Interviewer: The target is a large ribosomal subunit protein eL14 domain-containing protein from Eukaryota.

Target sequence: MVFTRYVEVGRVALVNFGPDSGKIATIVDVVDQNKCLIDGPTTGVARQIIPYKRLALTDIKVEVGRGAKAAALKKAWTTAGAQEKWDGSSWAKKLSSKKTRKGLSDFQRFKVMVARKQKSQAVKKEMKKLKA

Starting minibinder sequence: SDEEFKAILRRMIANDPEFVRYIRRAVRNLRRRLREAGPGEVEEIRMLRRQIAMLEEVLREFEASQ

Backbone model:
Amino acid sequence: MVFTRYVEVGRVALVNFGPDSGKIATIVDVVDQNKCLIDGPTTGVARQIIPYKRLALTDIKVEVGRGAKAAALKKAWTTAGAQEKWDGSSWAKKLSSKKTRKGLSDFQRFKVMVARKQKSQAVKKEMKKLKA
Amino acid sequence: SDEEFKAILRRMIANDPEFVRYIRRAVRNLRRRLREAGPGEVEEIRMLRRQIAMLEEVLREFEASQ
Repeated sequence: MVFTRYVEVGRVALVNFGPDSGKIATIVDVVDQNKCLIDGPTTGVARQIIPYKRLALTDIKVEVGRGAKAAALKKAWTTAGAQEKWDGSSWAKKLSSKKTRKGLSDFQRFKVMVARKQKSQAVKKEMKKLKA
Repeated sequence: SDEEFKAILRRMIANDPEFVRYIRRAVRNLRRRLREAGPGEVEEIRMLRRQIAMLEEVLREFEASQ
């Protein structure tokens, strides 16, 4: 299999570490051998320099010039259908499903704790009656 | 249902007012998760907001009674 994912201007990448983890953005410039400039005005990723180690490259590419500003980037993003391609990918669906499952687990754990506390209060109340 | 769960929480507070601290912690955890949610997570955001609203209703009732 030939890999066609390179670090290049116009490449869409997933941020996999830091406050923007789980979001996609476009590489708009290559800074050096270890870092690039990304911007995701449509995805909520502020224009920033980020190490390649914090990115996972996608197959999605948009047509944009080096250093493109937000307006040009939004247009290229829409023209390429990048959001639709990402949302339809198995990778994006897996990430969404994993995040949903984690959130439900937290609330389900709260509900279980409430049920345990309810039972404990009932037992404590009955023990108090017996001591009286 | 949401109404049944709220009724349970109200009874728990009535039996032990200190129980309210667990509800506050759950709201903090849900709000943190809501801040972490991306713009494409529409269904999860809706669910989180519903859960937060339910718990905060119970908290407002308790605080009004103090």

The structures and binding effects here are model predictions, so experiments might show something different.

What does the binder mutation E36Q do?

Designer: Predicted binding is essentially unchanged. The glutamate has a backbone hydrogen bond with target K99, while the neutral glutamine finds no steady partner, and binder E44 stops resting against target T100. Those contacts appear dispensable, and the starting design stays.

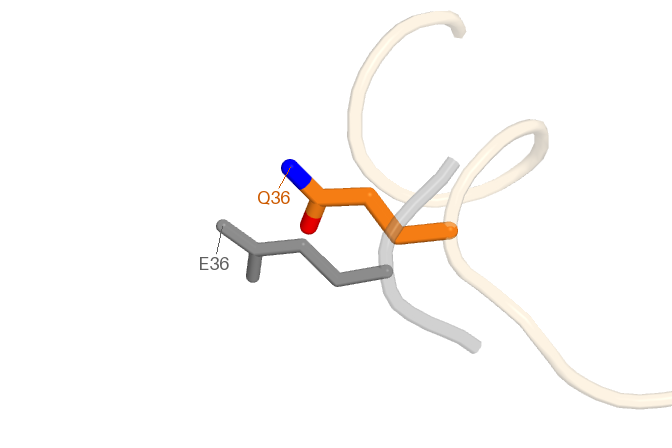
E36Q is shown with the old side chain in gray and the new in orange; target residues, blue in close-ups, are too distant to appear here. Dashes in these pictures mark polar contacts in a single prediction; the description keeps to bonds found in a majority of the models.

Interviewer: What about M12V, in the binder's first helix?

Designer: Predicted affinity increases, making this the best design so far. Valine keeps methionine's contacts with target K117 and Q118 and meets Q121 through a backbone hydrogen bond. Binder D16 gains a salt bridge to target K117, and binder R33 a hydrogen bond to the backbone of target G103, although some packing is lost elsewhere. The shorter side chain may let the helices settle together more comfortably.

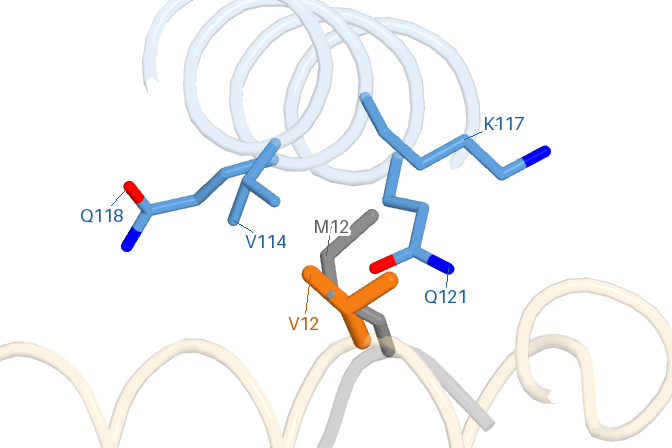
M12V is shown beside target V114, K117, Q118 and Q121.

Interviewer: With V12 in place, how does F5W/E36D fare?

Designer: It leaves predicted binding about the same, so neither mutation is kept. Tryptophan in the first helix covers target F110, K111 and V114, as phenylalanine does. Aspartate in the second touches target K99 but lacks the backbone hydrogen bond. Their separate effects cannot be told apart.

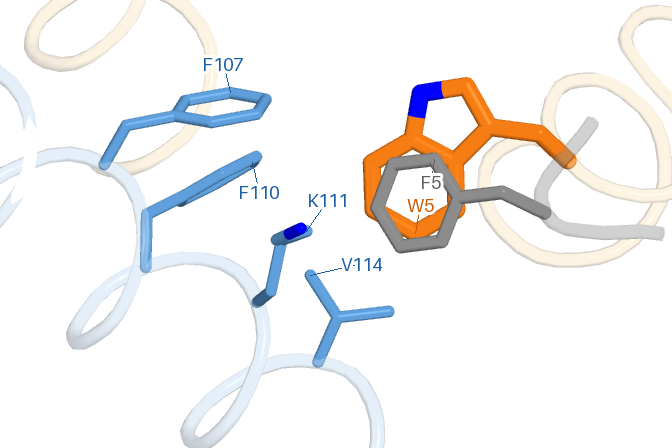
F5W is shown with target F107, F110, K111 and V114.

Interviewer: And R11Q, in the first helix?

Designer: Predicted affinity holds steady. Arginine only grazes target Q118 and Q121, whereas glutamine forms a hydrogen bond to Q118. An exposed hydrogen bond competes with water, which may be why it adds little. The mutation is not adopted at this step.

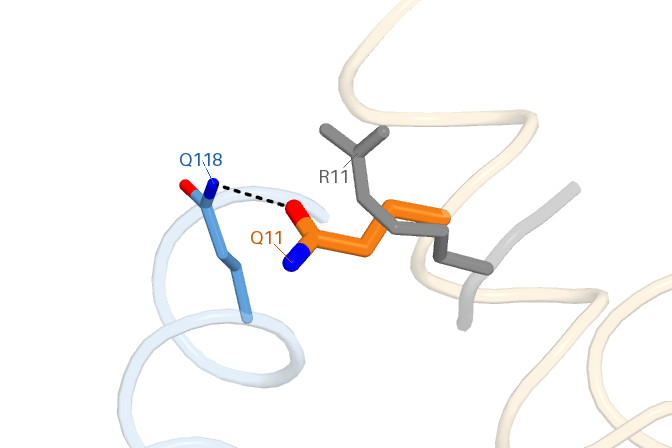
R11Q is shown next to target Q118.

Interviewer: What happens with L55Q, in the third helix?

Designer: Predicted binding is reduced, so leucine stays. Both side chains lie against target F110, but a polar amide is probably a poorer partner for that ring than leucine's hydrocarbon. Binder L30 also loses contact with target F107, and binder E41 loses its hydrogen bond to target S96.

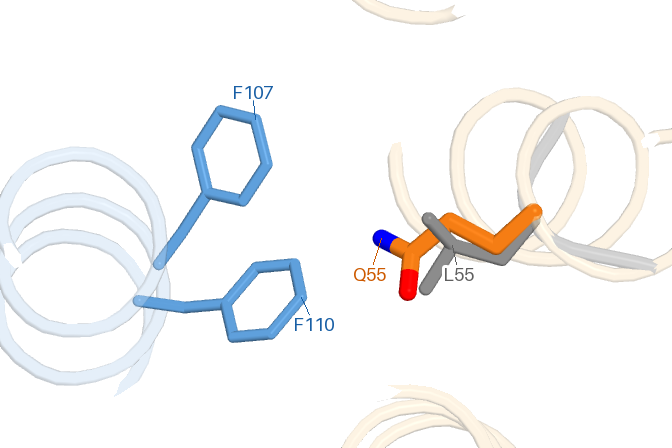
L55Q is shown near target F107 and F110, with the old binder laid onto the new pose.

Interviewer: How does F19Y, in the second helix, compare?

Designer: The modelled interface is no better or worse, and phenylalanine remains. It touches target M113, V114 and K117, while tyrosine, with its added hydroxyl, keeps only K117. Binder M47 gains contacts with target T100 and G103, which may offset the losses along the second helix.

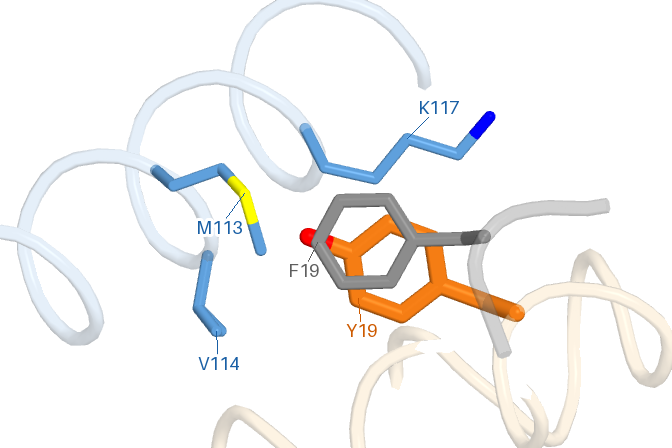
F19Y is shown with target M113, V114 and K117.

Interviewer: Further along that helix, what does R33H do?

Designer: Predicted binding is unchanged, so it is set aside. Arginine donates a hydrogen bond to the backbone of target G103. Histidine still touches that glycine but bonds to target D106 instead, while binder E36 loses its bond to target K99. It looks like an even exchange overall.

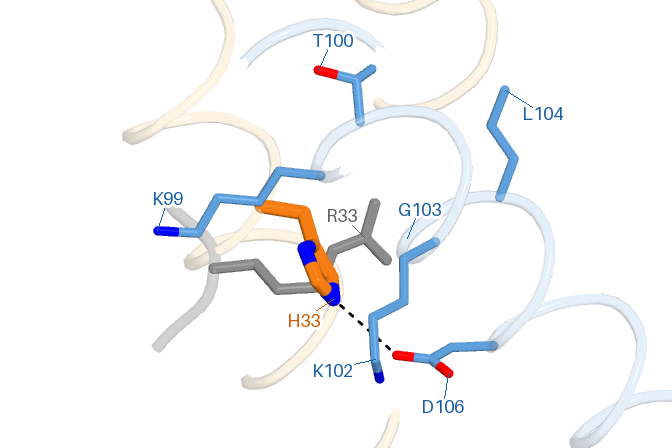
R33H is shown among target residues including K99, G103 and D106.

Interviewer: What comes of R11Q/A26Y?

Designer: The modelled interface improves, and both mutations enter the best design so far. In the second helix, alanine reaches only target F110, whereas tyrosine spans F107 and F110. Binder Q11 again bonds to target Q118, while binder L30 and R33 let go of target F107 and G103, respectively. Since R11Q alone makes no difference, the tyrosine probably supplies the gain by covering more aromatic surface, though the pair could cooperate.

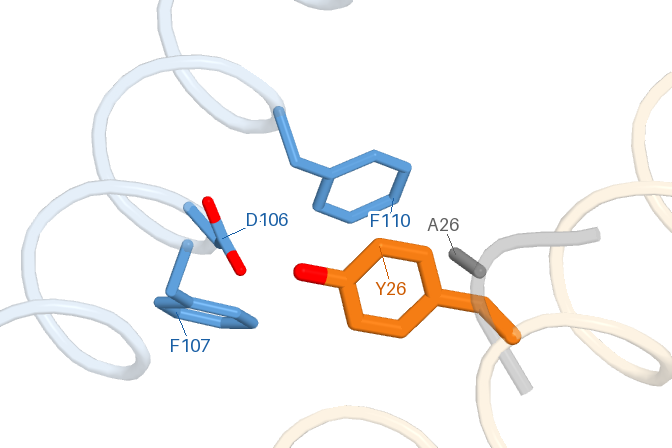
A26Y is shown beside target D106, F107 and F110.

Interviewer: On that background, what about Y22H, one helical turn away?

Designer: There is no real change in predicted affinity, and tyrosine is retained. It lies against target F110 and M113, while the smaller histidine hardly reaches F110. Binder Y26 gains a hydrogen bond to the backbone of target F107, perhaps compensating.

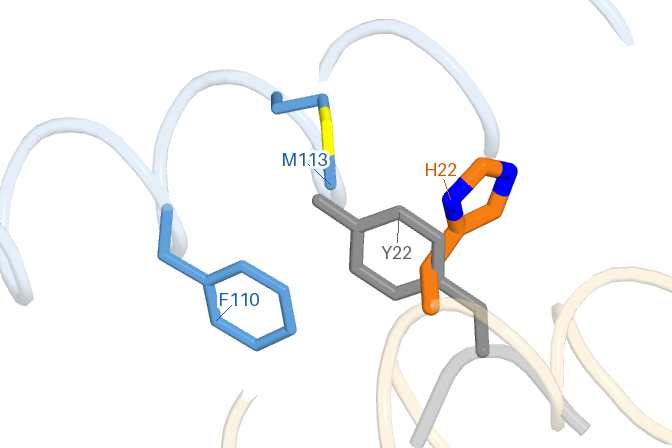
Y22H is shown with target F110 and M113.

Interviewer: And D16E, in the loop after the first helix?

Designer: Predicted binding stays level. The longer glutamate preserves the negative charge and the salt bridge to target K117, although it loses aspartate's close packing with that lysine. Aspartate stays.

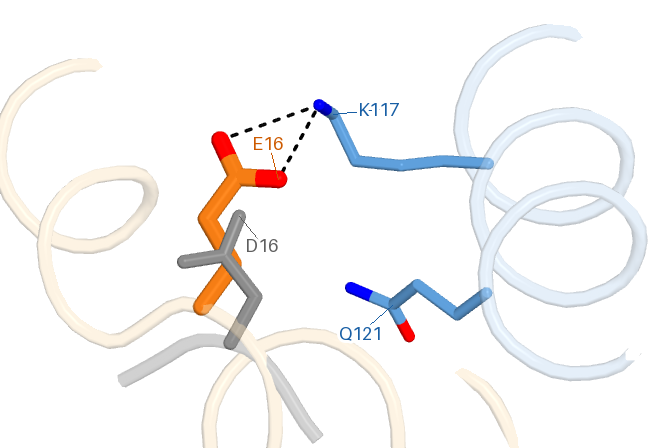
D16E is shown near target K117 and Q121.

Interviewer: What is the effect of E44Y, in the third helix?

Designer: It is predicted to boost binding and joins the best design so far. Tyrosine keeps the contact with target K99 and a backbone hydrogen bond to T100, giving up glutamate's other bonds to that threonine. Binder Q51 gains a hydrogen bond to the backbone of target G103. The ring may suit the lysine's hydrocarbon stem and help seat this helix.

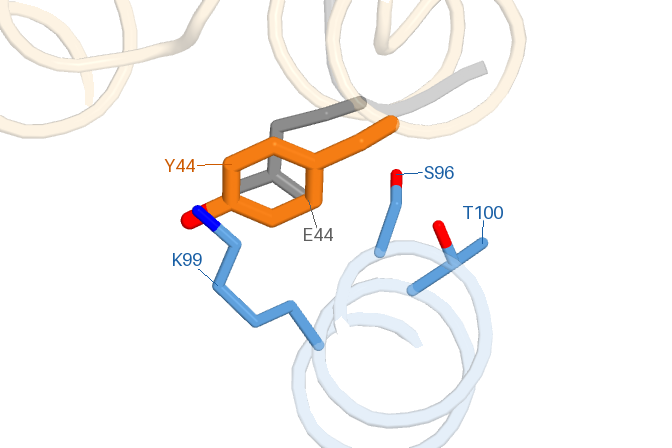
E44Y is shown beside target S96, K99 and T100.

Interviewer: What does Y44W do at the same position?

Designer: Predicted affinity decreases, so tyrosine remains. Tryptophan keeps the same contacts and adds packing against target T100, but binder Q51 loses its bond to target G103. The bulkier ring may shift the helix, which suggests that fit matters here as well as aromatic character.

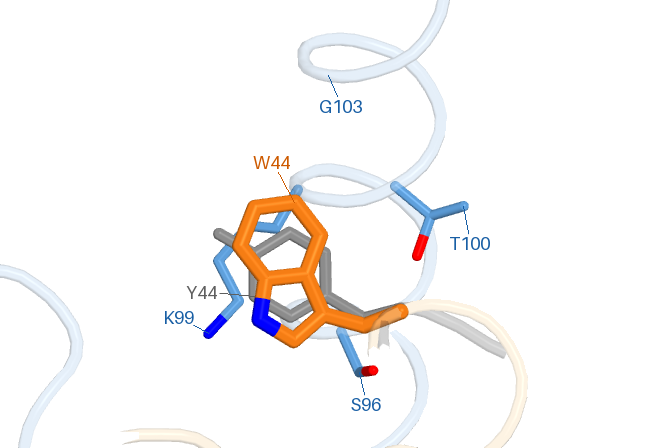
Y44W is shown with target S96, K99, T100 and G103.

Interviewer: Back in the first helix, how does I8L fare?

Designer: Predicted binding is much the same, and isoleucine stays. Both isomers touch target V114 and Q118, and leucine also reaches A115. Either hydrophobic shape seems acceptable here.

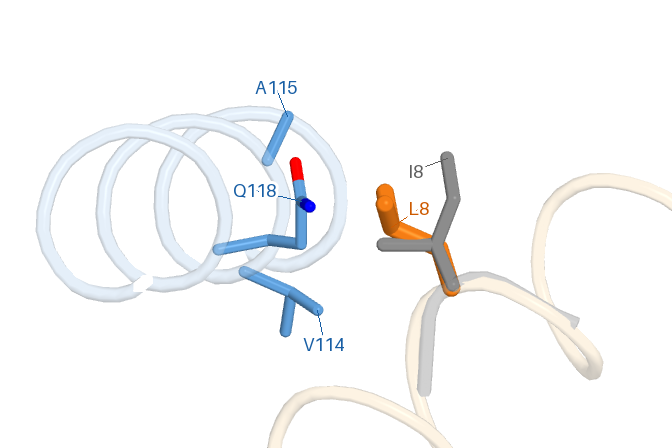
I8L is shown near target V114, A115 and Q118.

Interviewer: What about D16L, in the loop?

Designer: Predicted affinity is again unchanged, so it is not kept. Leucine cannot form aspartate's salt bridge and only brushes target K117 and Q121. Binder N15 loses its hydrogen bond to target Q121, while binder V12 gains contact with target V114. The salt bridge appears to be optional.

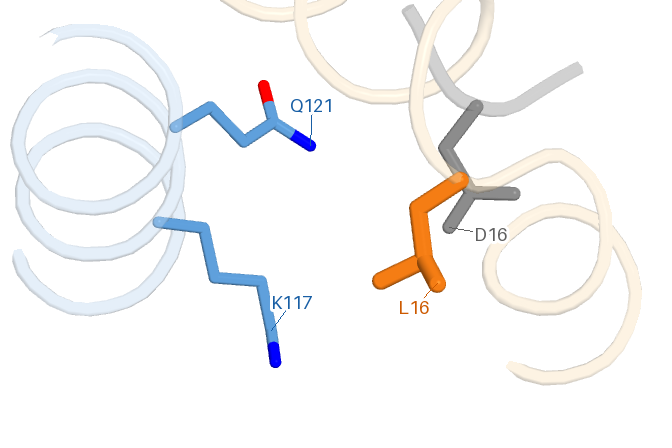
D16L is shown beside target K117 and Q121.

Interviewer: And its neighbor at the end of the first helix, with N15S?

Designer: The modelled interface fares about equally, and asparagine remains. Serine still touches target Q121 but lacks asparagine's hydrogen bond to it, suggesting that this bond contributes little.

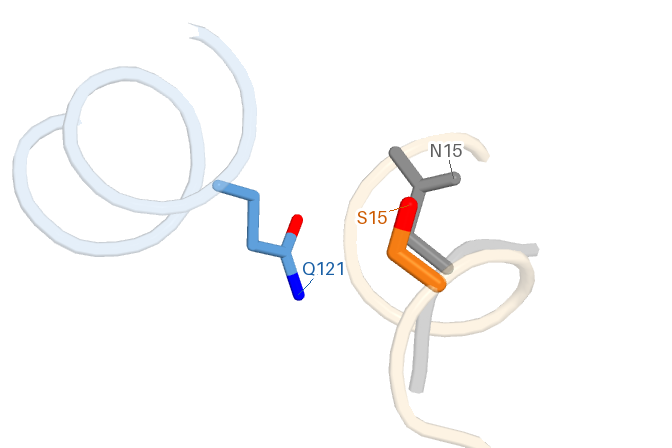
N15S is shown next to target Q121.

Interviewer: What happens with M47E, in the third helix?

Designer: The modelled interface deteriorates. Methionine lies across target T100, G103 and L104, while glutamate keeps only L104. A flexible nonpolar chain probably suits the shallow surface around the glycine, where a carboxylate would shed water without gaining a salt bridge. Methionine stays.

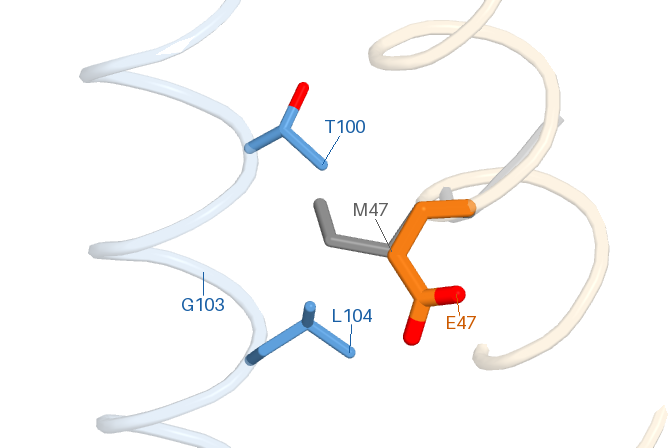
M47E is shown with target T100, G103 and L104.

Interviewer: How does I8Q/Y44Q turn out?

Designer: The pair is predicted to diminish binding and is dropped. Binder Q8 gains a hydrogen bond to target Q118 but loses isoleucine's contact with V114. Binder Q44 keeps tyrosine's contacts with target K99 and T100, though without a ring. Less nonpolar surface at either position could be responsible, and this step cannot say which.

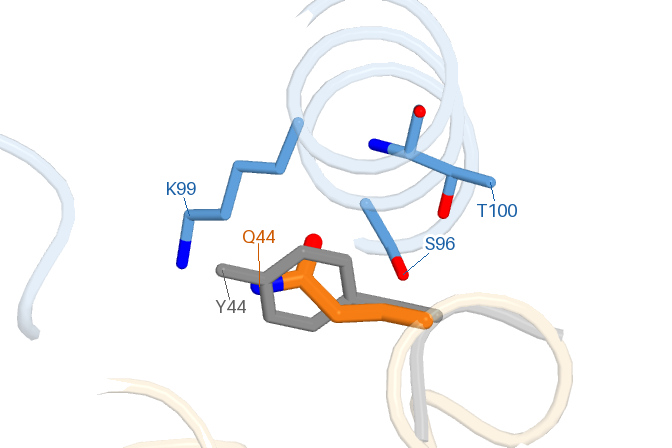
Y44Q is shown beside target S96, K99 and T100.

Interviewer: What does Q51E do in the third helix?

Designer: It leaves predicted binding unchanged, and glutamine is retained. Glutamate still rests against target F107 but, lacking the amide donor, loses the hydrogen bond to the backbone of G103. That bond alone is therefore unlikely to explain the outcomes at binder position 44.

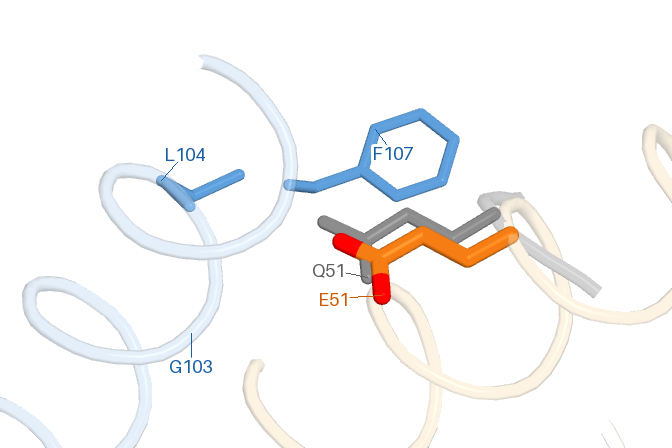
Q51E is shown near target G103, L104 and F107.

Interviewer: And E41N, in the loop before the third helix?

Designer: Predicted binding is reduced, so glutamate stays. It nestles against target S96, hydrogen bonds to it and forms a salt bridge with K99. The shorter, neutral asparagine keeps only the hydrogen bond, so the lost charge pairing or reach is the likely cause.

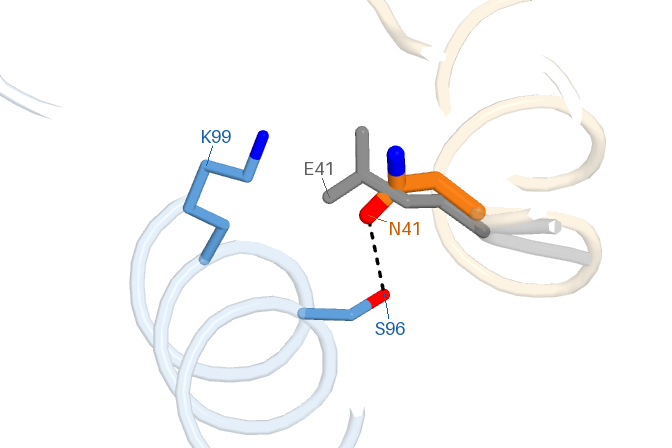
E41N is shown with target S96 and K99.

Interviewer: Which design is best overall?

Designer: The one carrying R11Q/M12V/A26Y/E44Y. Its predicted binding is greatly improved over the start, and its interface is modelled with confidence.

Final sequence: SDEEFKAILRQVIANDPEFVRYIRRYVRNLRRRLREAGPGEVEYIRMLRRQIAMLEEVLREFEASQ

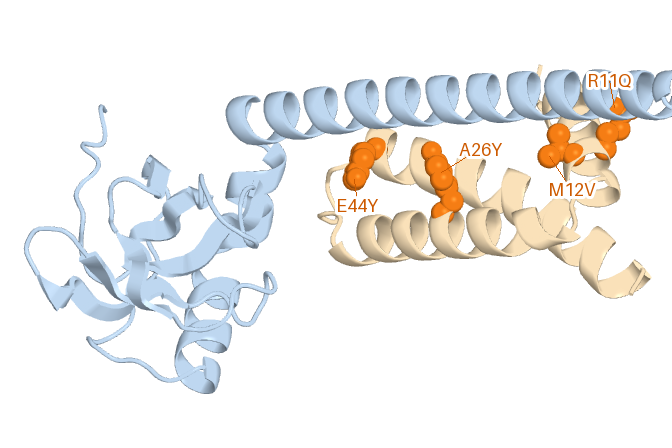
The whole final complex is shown with the target in pale blue, the binder in pale orange and the side chains that differ from the start as orange spheres.

Interviewer: What does this target want from a binder?

Designer: The predictions favor nonpolar coverage of its helical surface, especially F107, F110 and V114. On the binder, that means tyrosine at 26 and a hydrophobic residue such as leucine at 55 against the two rings, with F5, I8, L9 and F19 around the valine. Compact valine is preferred to methionine at binder position 12, facing target K117 and Q118.

Along the target stretch from S96 to L104, they favor glutamate at binder position 41 to pair with target K99, tyrosine at binder position 44 against the same lysine, and nonpolar methionine at 47. The polar contacts of binder positions 11, 15, 16 and 51 seem less decisive, since gaining or losing them individually leaves predicted binding about the same.

The changes to avoid, according to the predictions, are glutamine at binder position 55, glutamate at 47, asparagine at 41, the bulkier tryptophan at 44, and glutamines at 8 and 44 together.